Side-chain choices for a minibinder against a TPM domain protein

The target is a TPM domain-containing protein from Alphaproteobacteria, possibly a single domain of it: MVRLSLLAILLLCGCARAQQPTPALELMGRVVDKAGLIDPATEIALSARLARLERETGAQLVIATTPGLDGKDIATYSLELARAWRIGDKDRNDGLLLLVAPNERKVRIEVGTGLESVMKDEICSDIIQRLMLPYLRAGDAQQAILAGTGGILDVMHYRPAKRSAA

The starting binder is an 80-residue helical minibinder: MTELERLEREVGIDFFKEIMQEVVDESGDEASDEELAKRLLKRLIEEGLLPSNMPDDQTERYLKAFARLMKQLRERRRRQ

Folding the sequences together gives this model.
């Protein structure tokens, strides 16, 4: 009776975490700038802002830049990357990926299913077309990324809390 | 406009700046900007803002940027 419950321990302890496949871009934080569009100081400051978003709301926003799409359309590339990186909580599905492909002059906001009611397709398109593409066409990809990030946070109604302890 | 002022305006860096100020407060007046940068790097890894396994060339780029930001922060604090 009591001795049979030790068999349940074997089942749970034997379930090692599955190894994740290696993605096309390796996740190295909340800002993965493989196209070299963001200066180091801006990259770290932005990463800290996104870390705070996650701590305060649970939502995970990742920004990625890529020099190429490996022959895929950007929607396919971004979906595969977001899945490989497991962006967002697996139960809440509250992940976001802002992907910039500067050589193709394309931007994609990949939205987890838990955020689709807030980050609707037409809103994402407005952020990209109105806030980001003019900067990309002008050759200022860093400002495009900052403007697009600000637009995403505004739509989410994110207002960071003060850090000072109570 | 300094790089620190630009980040405050364009990025929103209250959390990052608080970490920077804590590193300055903990390090005493004699620490160099480069020493502060190394302490900031360690702290950002501990906070989960940077991975612990960055390539050496990326680490060097970050340390140079951090040293500039630490210099600007200390200059501002001396004027206040």
């Amino acid at each position: 009776m009591v001795r049979l419950s030790l068999l349940a321990i074997l089942l749970l302890c034997g379930c090692a975490r599955a190894q994740q496949p290696t993605p096309a871009l390796e996740l190295m934080g909340r800002v993965v700038d493989k196209a070299g569009l963001i200066d180091p100081a801006t990259e770290i400051a932005l990463s800290a802002r996104l870390a705070r978003l996650e701590r305060e709301t649970g939502a995970q926003l990742v920004i990625a830049t890529t020099p190429g799409l490996d022959g895929k359309d950007i929607a396919t590339y971004s979906l595969e990357l977001a899945r490989a990186w497991r962006i967002g909580d697996k139960d809440r599905n509250d992940g976001l990926l802002l992907l910039v492909a500067p050589n193709e002059r394309k931007v994609r906001i990949e939205v987890g299913t838990g955020l689709e009611s807030v980050m609707k397709d037409e809103i994402c398109s407005d952020i990209i077309q109105r806030l980001m593409l003019p900067y990309l066409r002008a050759g200022d990809a860093q400002q495009a990324i900052l403007a697009g990030t600000g637009g995403i946070l505004d739509v989410m109604h994110y207002r960071p809390a003060k850090r000072s302890a109570a | 406009m300094t790089e620190l002022e630009r980040l405050e305006r364009e990025v929103g860096i209250d959390f990052f700046k608080e970490i920077m100020q804590e590193v300055v407060d903990e390090s005493g007046d004699e620490a160099s900007d480069e020493e502060l940068a190394k302490r900031l790097l360690k702290r950002l890894i501990e906070e989960g803002l940077l991975p612990s396994n960055m390539p050496d060339d990326q680490t060097e780029r970050y340390l140079k940027a951090f040293a500039r930001l630490m210099k600007q922060l200390r200059e501002r604090r001396r004027r206040q």

The site is mostly helical. Along the target's main helix lie the nonpolar P40, A41, I44, A45, L46 and A48, with acidic D39 and E43 toward one end and basic R49, R52 and R55 toward the other. Target residues L25 to R30, Q142, Q143 and L146 border this surface.

Nothing here is measured: all structures and effects on binding are computed predictions. Each mutant is compared with the working design, which begins as the starting binder and takes on a mutation only when predicted binding improves.

Would the binder's N53F mutant bind more weakly than the working design, or more strongly?

Prediction: Probably neither; the two are roughly equal. Binder N53 sits in a loop and only grazes target M28, and phenylalanine just brushes target L27 instead. A large ring usually helps when it can be buried, and this one seems to find nowhere to settle.

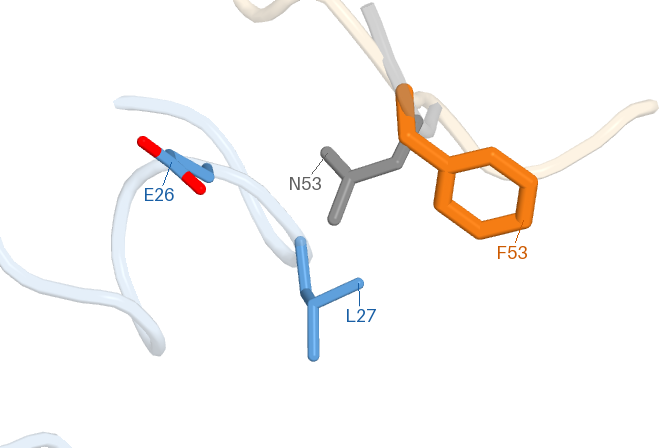
N53F near target E26 and L27, with the old binder laid onto the new pose, the old side chain gray, the new one orange and target residues blue. Each close-up shows one of several predicted models, with close polar atoms joined by dashes; the text goes by what most predictions agree on, which may be fewer bonds.

Should V11Q be avoided?

Prediction: Yes, modelled binding drops sharply. V11, on the binder's first helix, rests against target A45, L46 and L146 and makes a backbone hydrogen bond with target R49. Glutamine keeps only a glancing touch on R49. Its polar amide is probably a poor substitute for a compact hydrophobic group on this patch.

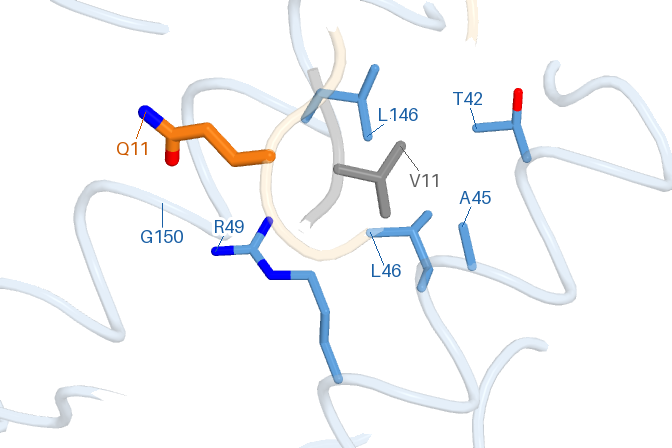
V11Q among target A45, L46, R49 and L146.

True or false: the R6T mutant would outperform the working design.

Prediction: False, it is expected to underperform. From the first helix, binder R6 forms a salt bridge with target D39 and a hydrogen bond with target T42. Threonine holds no lasting contact, presumably because it has neither the charge nor the reach.

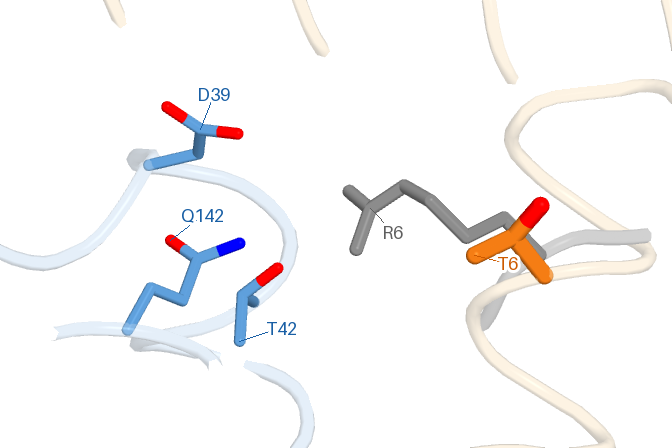
R6T with target D39, T42 and Q142.

Is A65G an upgrade?

Prediction: No, it is modelled as a downgrade. The methyl group of A65, on the binder's fourth helix, lies against target A41, and glycine gives up that contact. Glycine also tends to loosen helices, so lost packing and lost rigidity may both contribute.

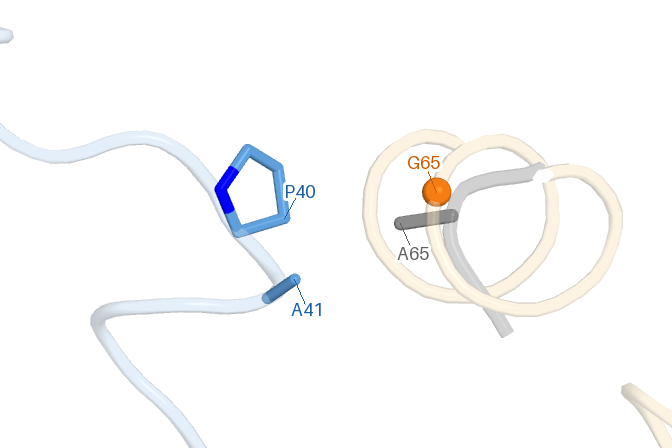
A65G beside target P40 and A41.

How does binding shift, if at all, with E10N?

Prediction: Computed binding shifts downward. Binder E10, in the first helix, only skims target Q143 and L146, and asparagine still skims L146. Elsewhere, binder Y62 stops packing against target E43. These small changes do not clearly explain the drop, though asparagine's lower preference for helices could play a part.

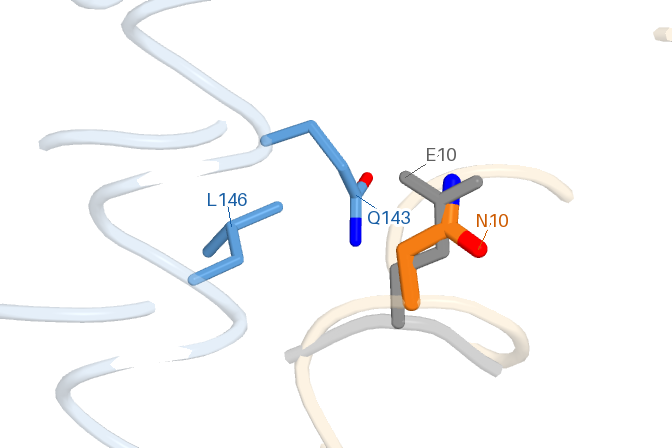
E10N near target Q143 and L146.

Would the E3W mutant bind more weakly than the working design, or more strongly?

Prediction: Far more weakly, according to the model. Binder E3, early in the first helix, leans on target A41 and sits near the like charge of target D39. Tryptophan removes that charge, but the mutant cannot be placed reliably on the target, so its contacts are unknown. The ring may simply be too bulky here.

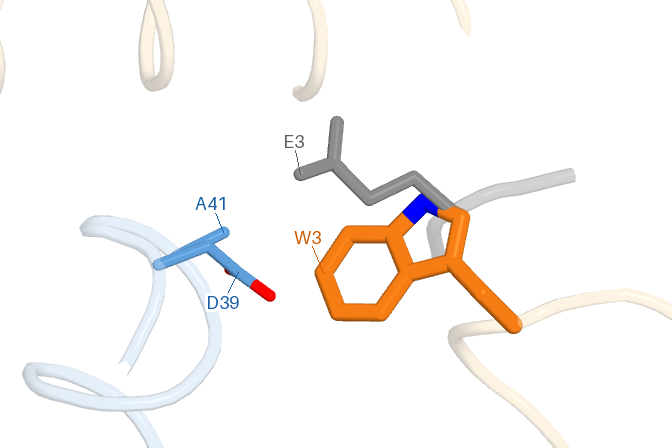
E3W laid onto the earlier design's pose, near target D39 and A41.

Should Q58R be avoided?

Prediction: Not necessarily; its expected effect is neutral. Binder Q58, on the fourth helix, hardly reaches target E43, whereas arginine forms a salt bridge with it. Meanwhile binder I13 and L50 lose their packing against target A45 and I44, respectively. The changes may cancel, or the bridge may be worth little in water. The working design keeps Q58.

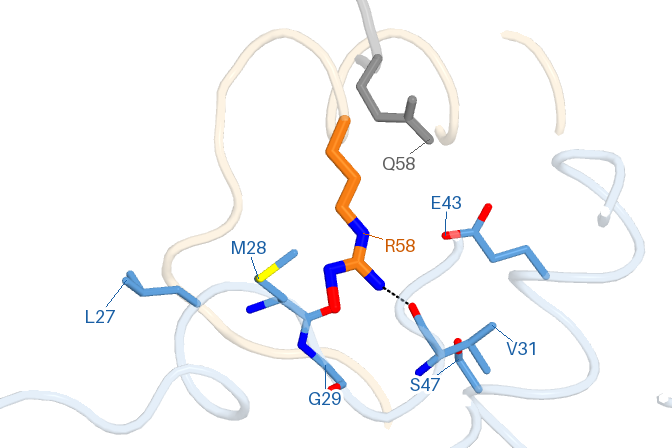
Q58R with target M28, E43 and S47.

True or false: the F15W mutant would outperform the working design.

Prediction: False, the two are expected to tie. F15, on the binder's second helix, lies against target R52 and R55. Tryptophan keeps both contacts and adds target R163. Aromatic rings pair well with arginine side chains, and phenylalanine apparently supplies enough surface already.

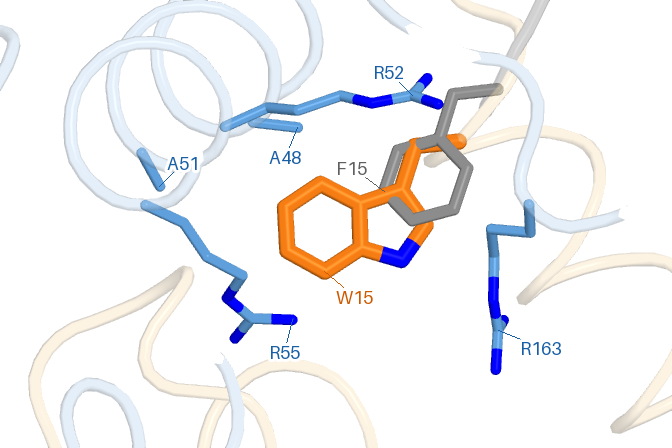
F15W among target R52, R55 and R163.

Is R61I an upgrade?

Prediction: Yes, it is modelled as an upgrade. Binder R61, on the fourth helix, scarcely meets target P40, while isoleucine settles against it. A branched hydrocarbon plausibly suits proline's nonpolar ring better than a long charged chain does. Binder L44 and L49 also gain packing against target I44 and S47, although binder E47 and G48 lose backbone hydrogen bonds, so the effect may extend beyond one position. R61I joins the working design.

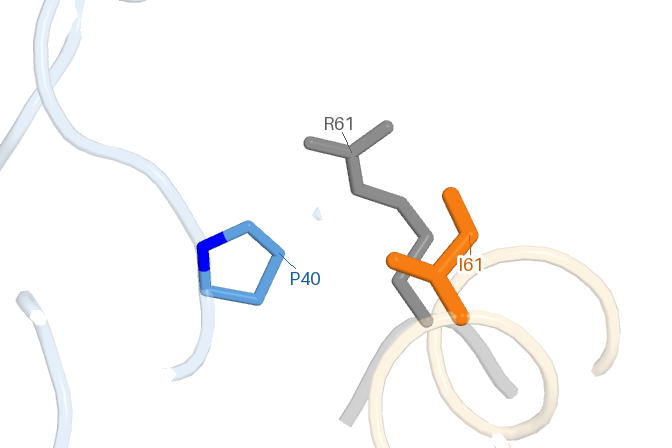
R61I beside target P40.

How does binding shift, if at all, when F66M is added?

Prediction: Computed binding shifts upward. At this position on the binder's fourth helix, both side chains rest on target I44, so the local contact alone does not explain the gain. Flexible methionine may let the surfaces seat better: binder L49, P51 and A65 pick up contacts with target A51, G29 and A41, respectively, though some packing is lost elsewhere. The working design now carries R61I/F66M.

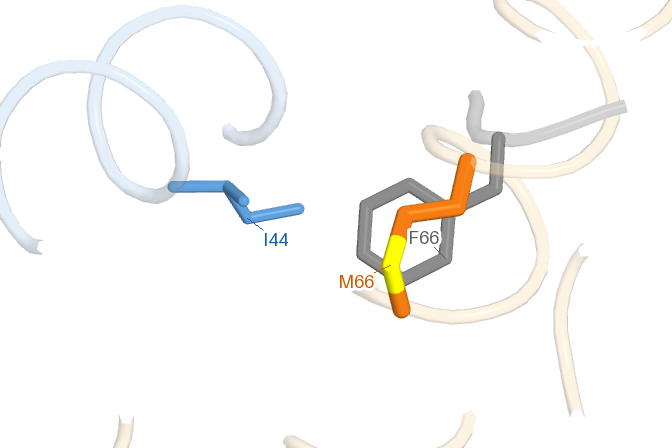
F66M beside target I44.

Would the N53Y mutant bind more weakly than the working design, or more strongly?

Prediction: Probably neither; they are modelled as roughly equal. Binder N53 now lies against target L27, which tyrosine only grazes. As with phenylalanine, an aromatic ring in this loop seems to bury too little surface to matter.

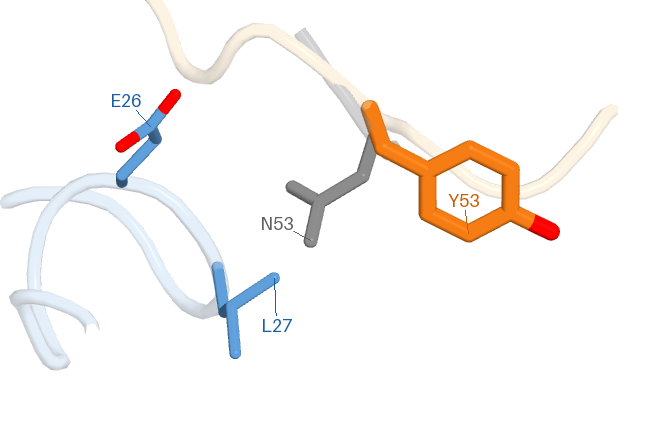
N53Y near target E26 and L27.

Should L49K be avoided?

Prediction: Yes, expected binding falls steeply. L49, in the loop after the binder's third helix, covers target A48 and A51. With lysine, no dependable bound arrangement emerges. A likely reason is that alanines offer nothing to a charged group, and the nearby target arginines may repel it.

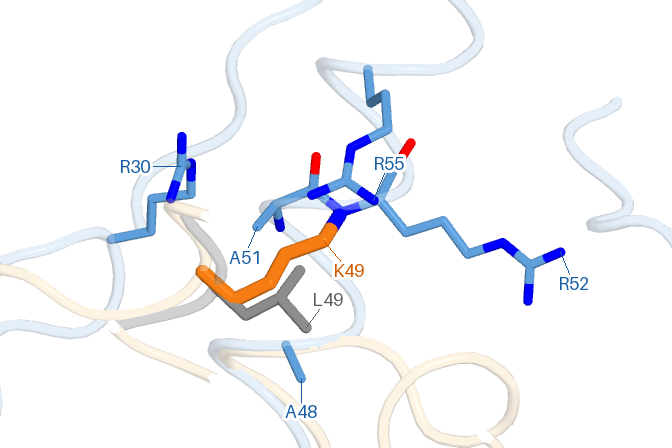
L49K laid onto the earlier design's pose, with target R30, A48, A51, R52 and R55.

True or false: the P51A mutant would outperform the working design.

Prediction: False, the model has them tied. Binder P51, in the same loop, sits against target G29, while alanine makes only light contact along target E26 to G29. Proline's ring appears dispensable, but with no gain from replacing it, P51 stays.

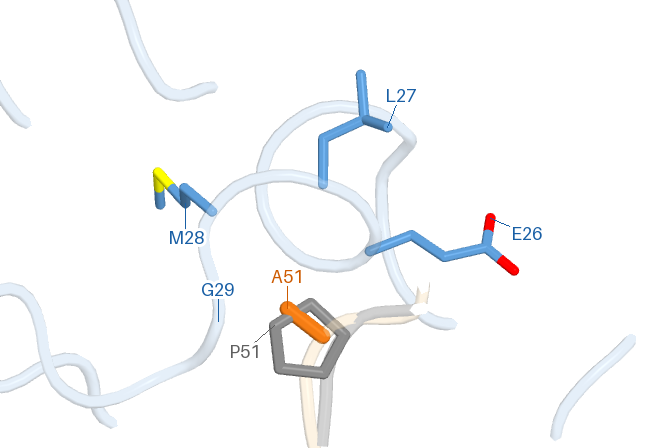
P51A near target E26 to G29, with the old binder laid onto the new pose.

Is V11R an upgrade?

Prediction: No, it is modelled as a large downgrade. Arginine finds a salt bridge with target D154 but abandons valine's contacts with target A45, L46 and L146, and binder L7 also comes off A45. Together with V11Q, this suggests that the position needs nonpolar packing, which a new charge pair does not replace.

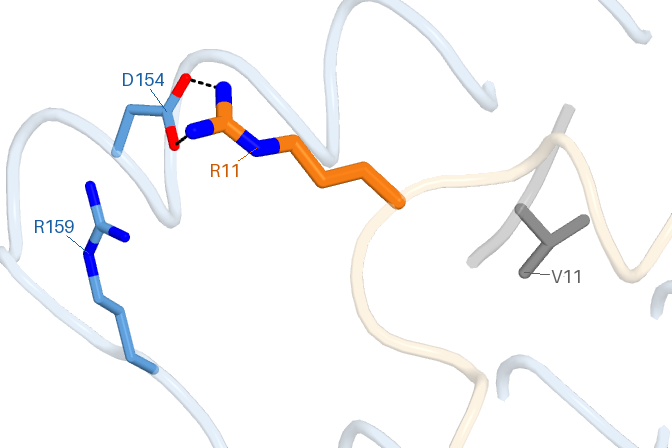
V11R with target D154 and R159, the old binder laid onto the new pose.

How does binding shift, if at all, with F16R?

Prediction: Computed binding shifts far downward. F16, on the binder's second helix, presses against target I44 and A45 in the middle of the site. The arginine mutant yields no trustworthy complex from which to read contacts. Putting a charge on this hydrophobic surface would probably strip it of water without providing a partner.

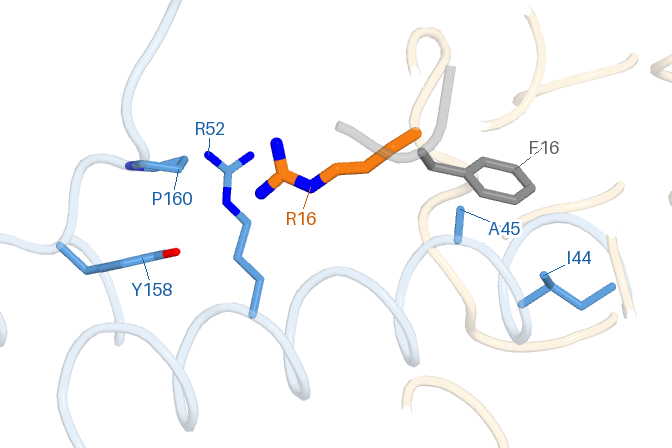
F16R laid onto the earlier design's pose, with target I44, A45 and R52.

Would the L49V mutant bind more weakly than the working design, or more strongly?

Prediction: More strongly, according to the model. In the binder's loop, leucine spans target A48 and A51, whereas valine nestles against target S47 and A48. Binder F15 also regains its contact with target R55. Unlike lysine, valine keeps the position nonpolar, and its shorter shape may fit these small residues more snugly. The working design becomes L49V/R61I/F66M.

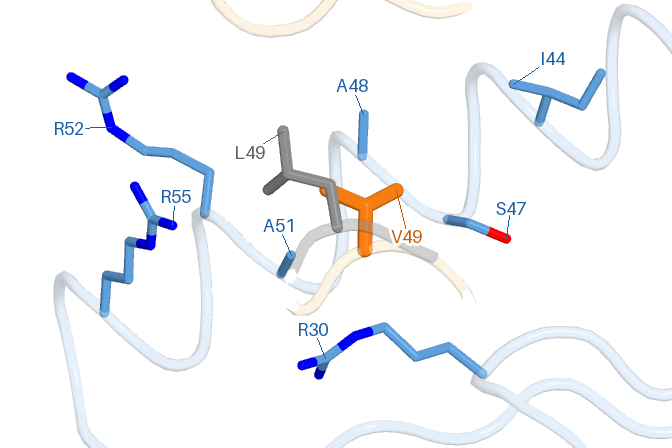
L49V among target S47, A48, A51 and R55.

Should G12M be avoided?

Prediction: Not necessarily; it is expected to be neutral. G12, in the turn between the binder's first two helices, just brushes target R49, and methionine lies along that residue. The added contact may be too exposed to help, or may be offset by losing glycine's flexibility. G12 stays.

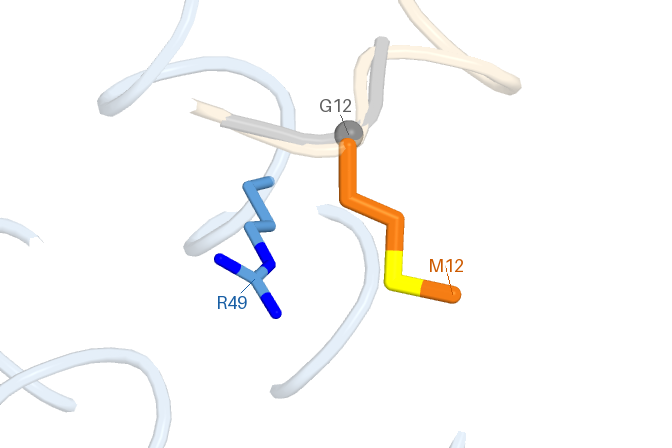
G12M beside target R49.

True or false: the E47D mutant would outperform the working design.

Prediction: False, their computed binding is about level. E47, on the binder's third helix, makes a salt bridge and a backbone hydrogen bond with target R55, while the shorter aspartate has no persistent contact. The contacts would suggest a loss, so these polar links probably contribute little. The working design keeps E47.

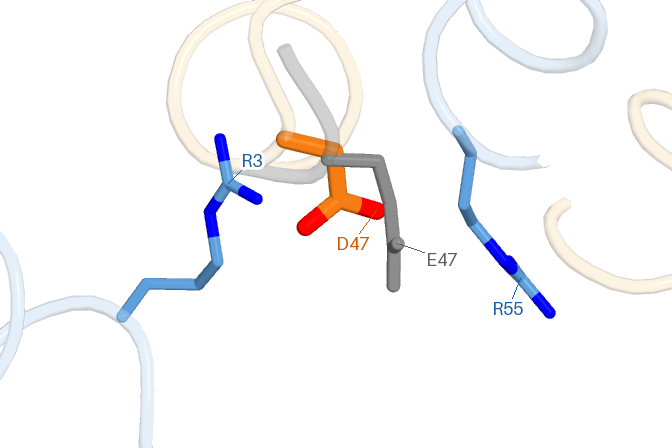
E47D with target R3 and R55.

The best design overall is L49V/R61I/F66M, which has a confidently modelled interface and is predicted to bind far better than the start. Its sequence is: MTELERLEREVGIDFFKEIMQEVVDESGDEASDEELAKRLLKRLIEEGVLPSNMPDDQTEIYLKAMARLMKQLRERRRRQ

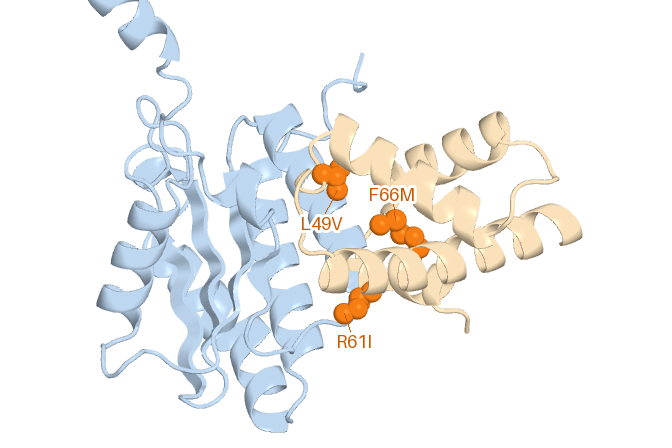
The whole final complex, with the target pale blue, the binder pale orange and the side chains changed by L49V/R61I/F66M as orange spheres.

The predictions favor a binder that covers the target helix from P40 to A48 with well-fitted nonpolar side chains. On the binder, that means valine at 11 against target A45 and L46, phenylalanine at 16 over target I44 and A45, valine at 49 by target S47 and A48, isoleucine at 61 on target P40, alanine at 65 by target A41, and methionine at 66 on target I44. Binder L7 and Y62 also line this surface, though no mutant tests them.

Among the binder's polar positions, the predictions favor arginine at 6, reaching target D39 and T42, and glutamate at 10, which hydrogen bonds to target Q143 in the final complex. Binder positions 12, 15, 47, 51, 53 and 58 tolerate the substitutions tried, without gaining from larger rings or an extra salt bridge. The predictions weigh most heavily against polar or charged side chains at binder position 11, positive charge at 16 or 49, and tryptophan at 3, and they also disfavor threonine at 6, asparagine at 10 and glycine at 65.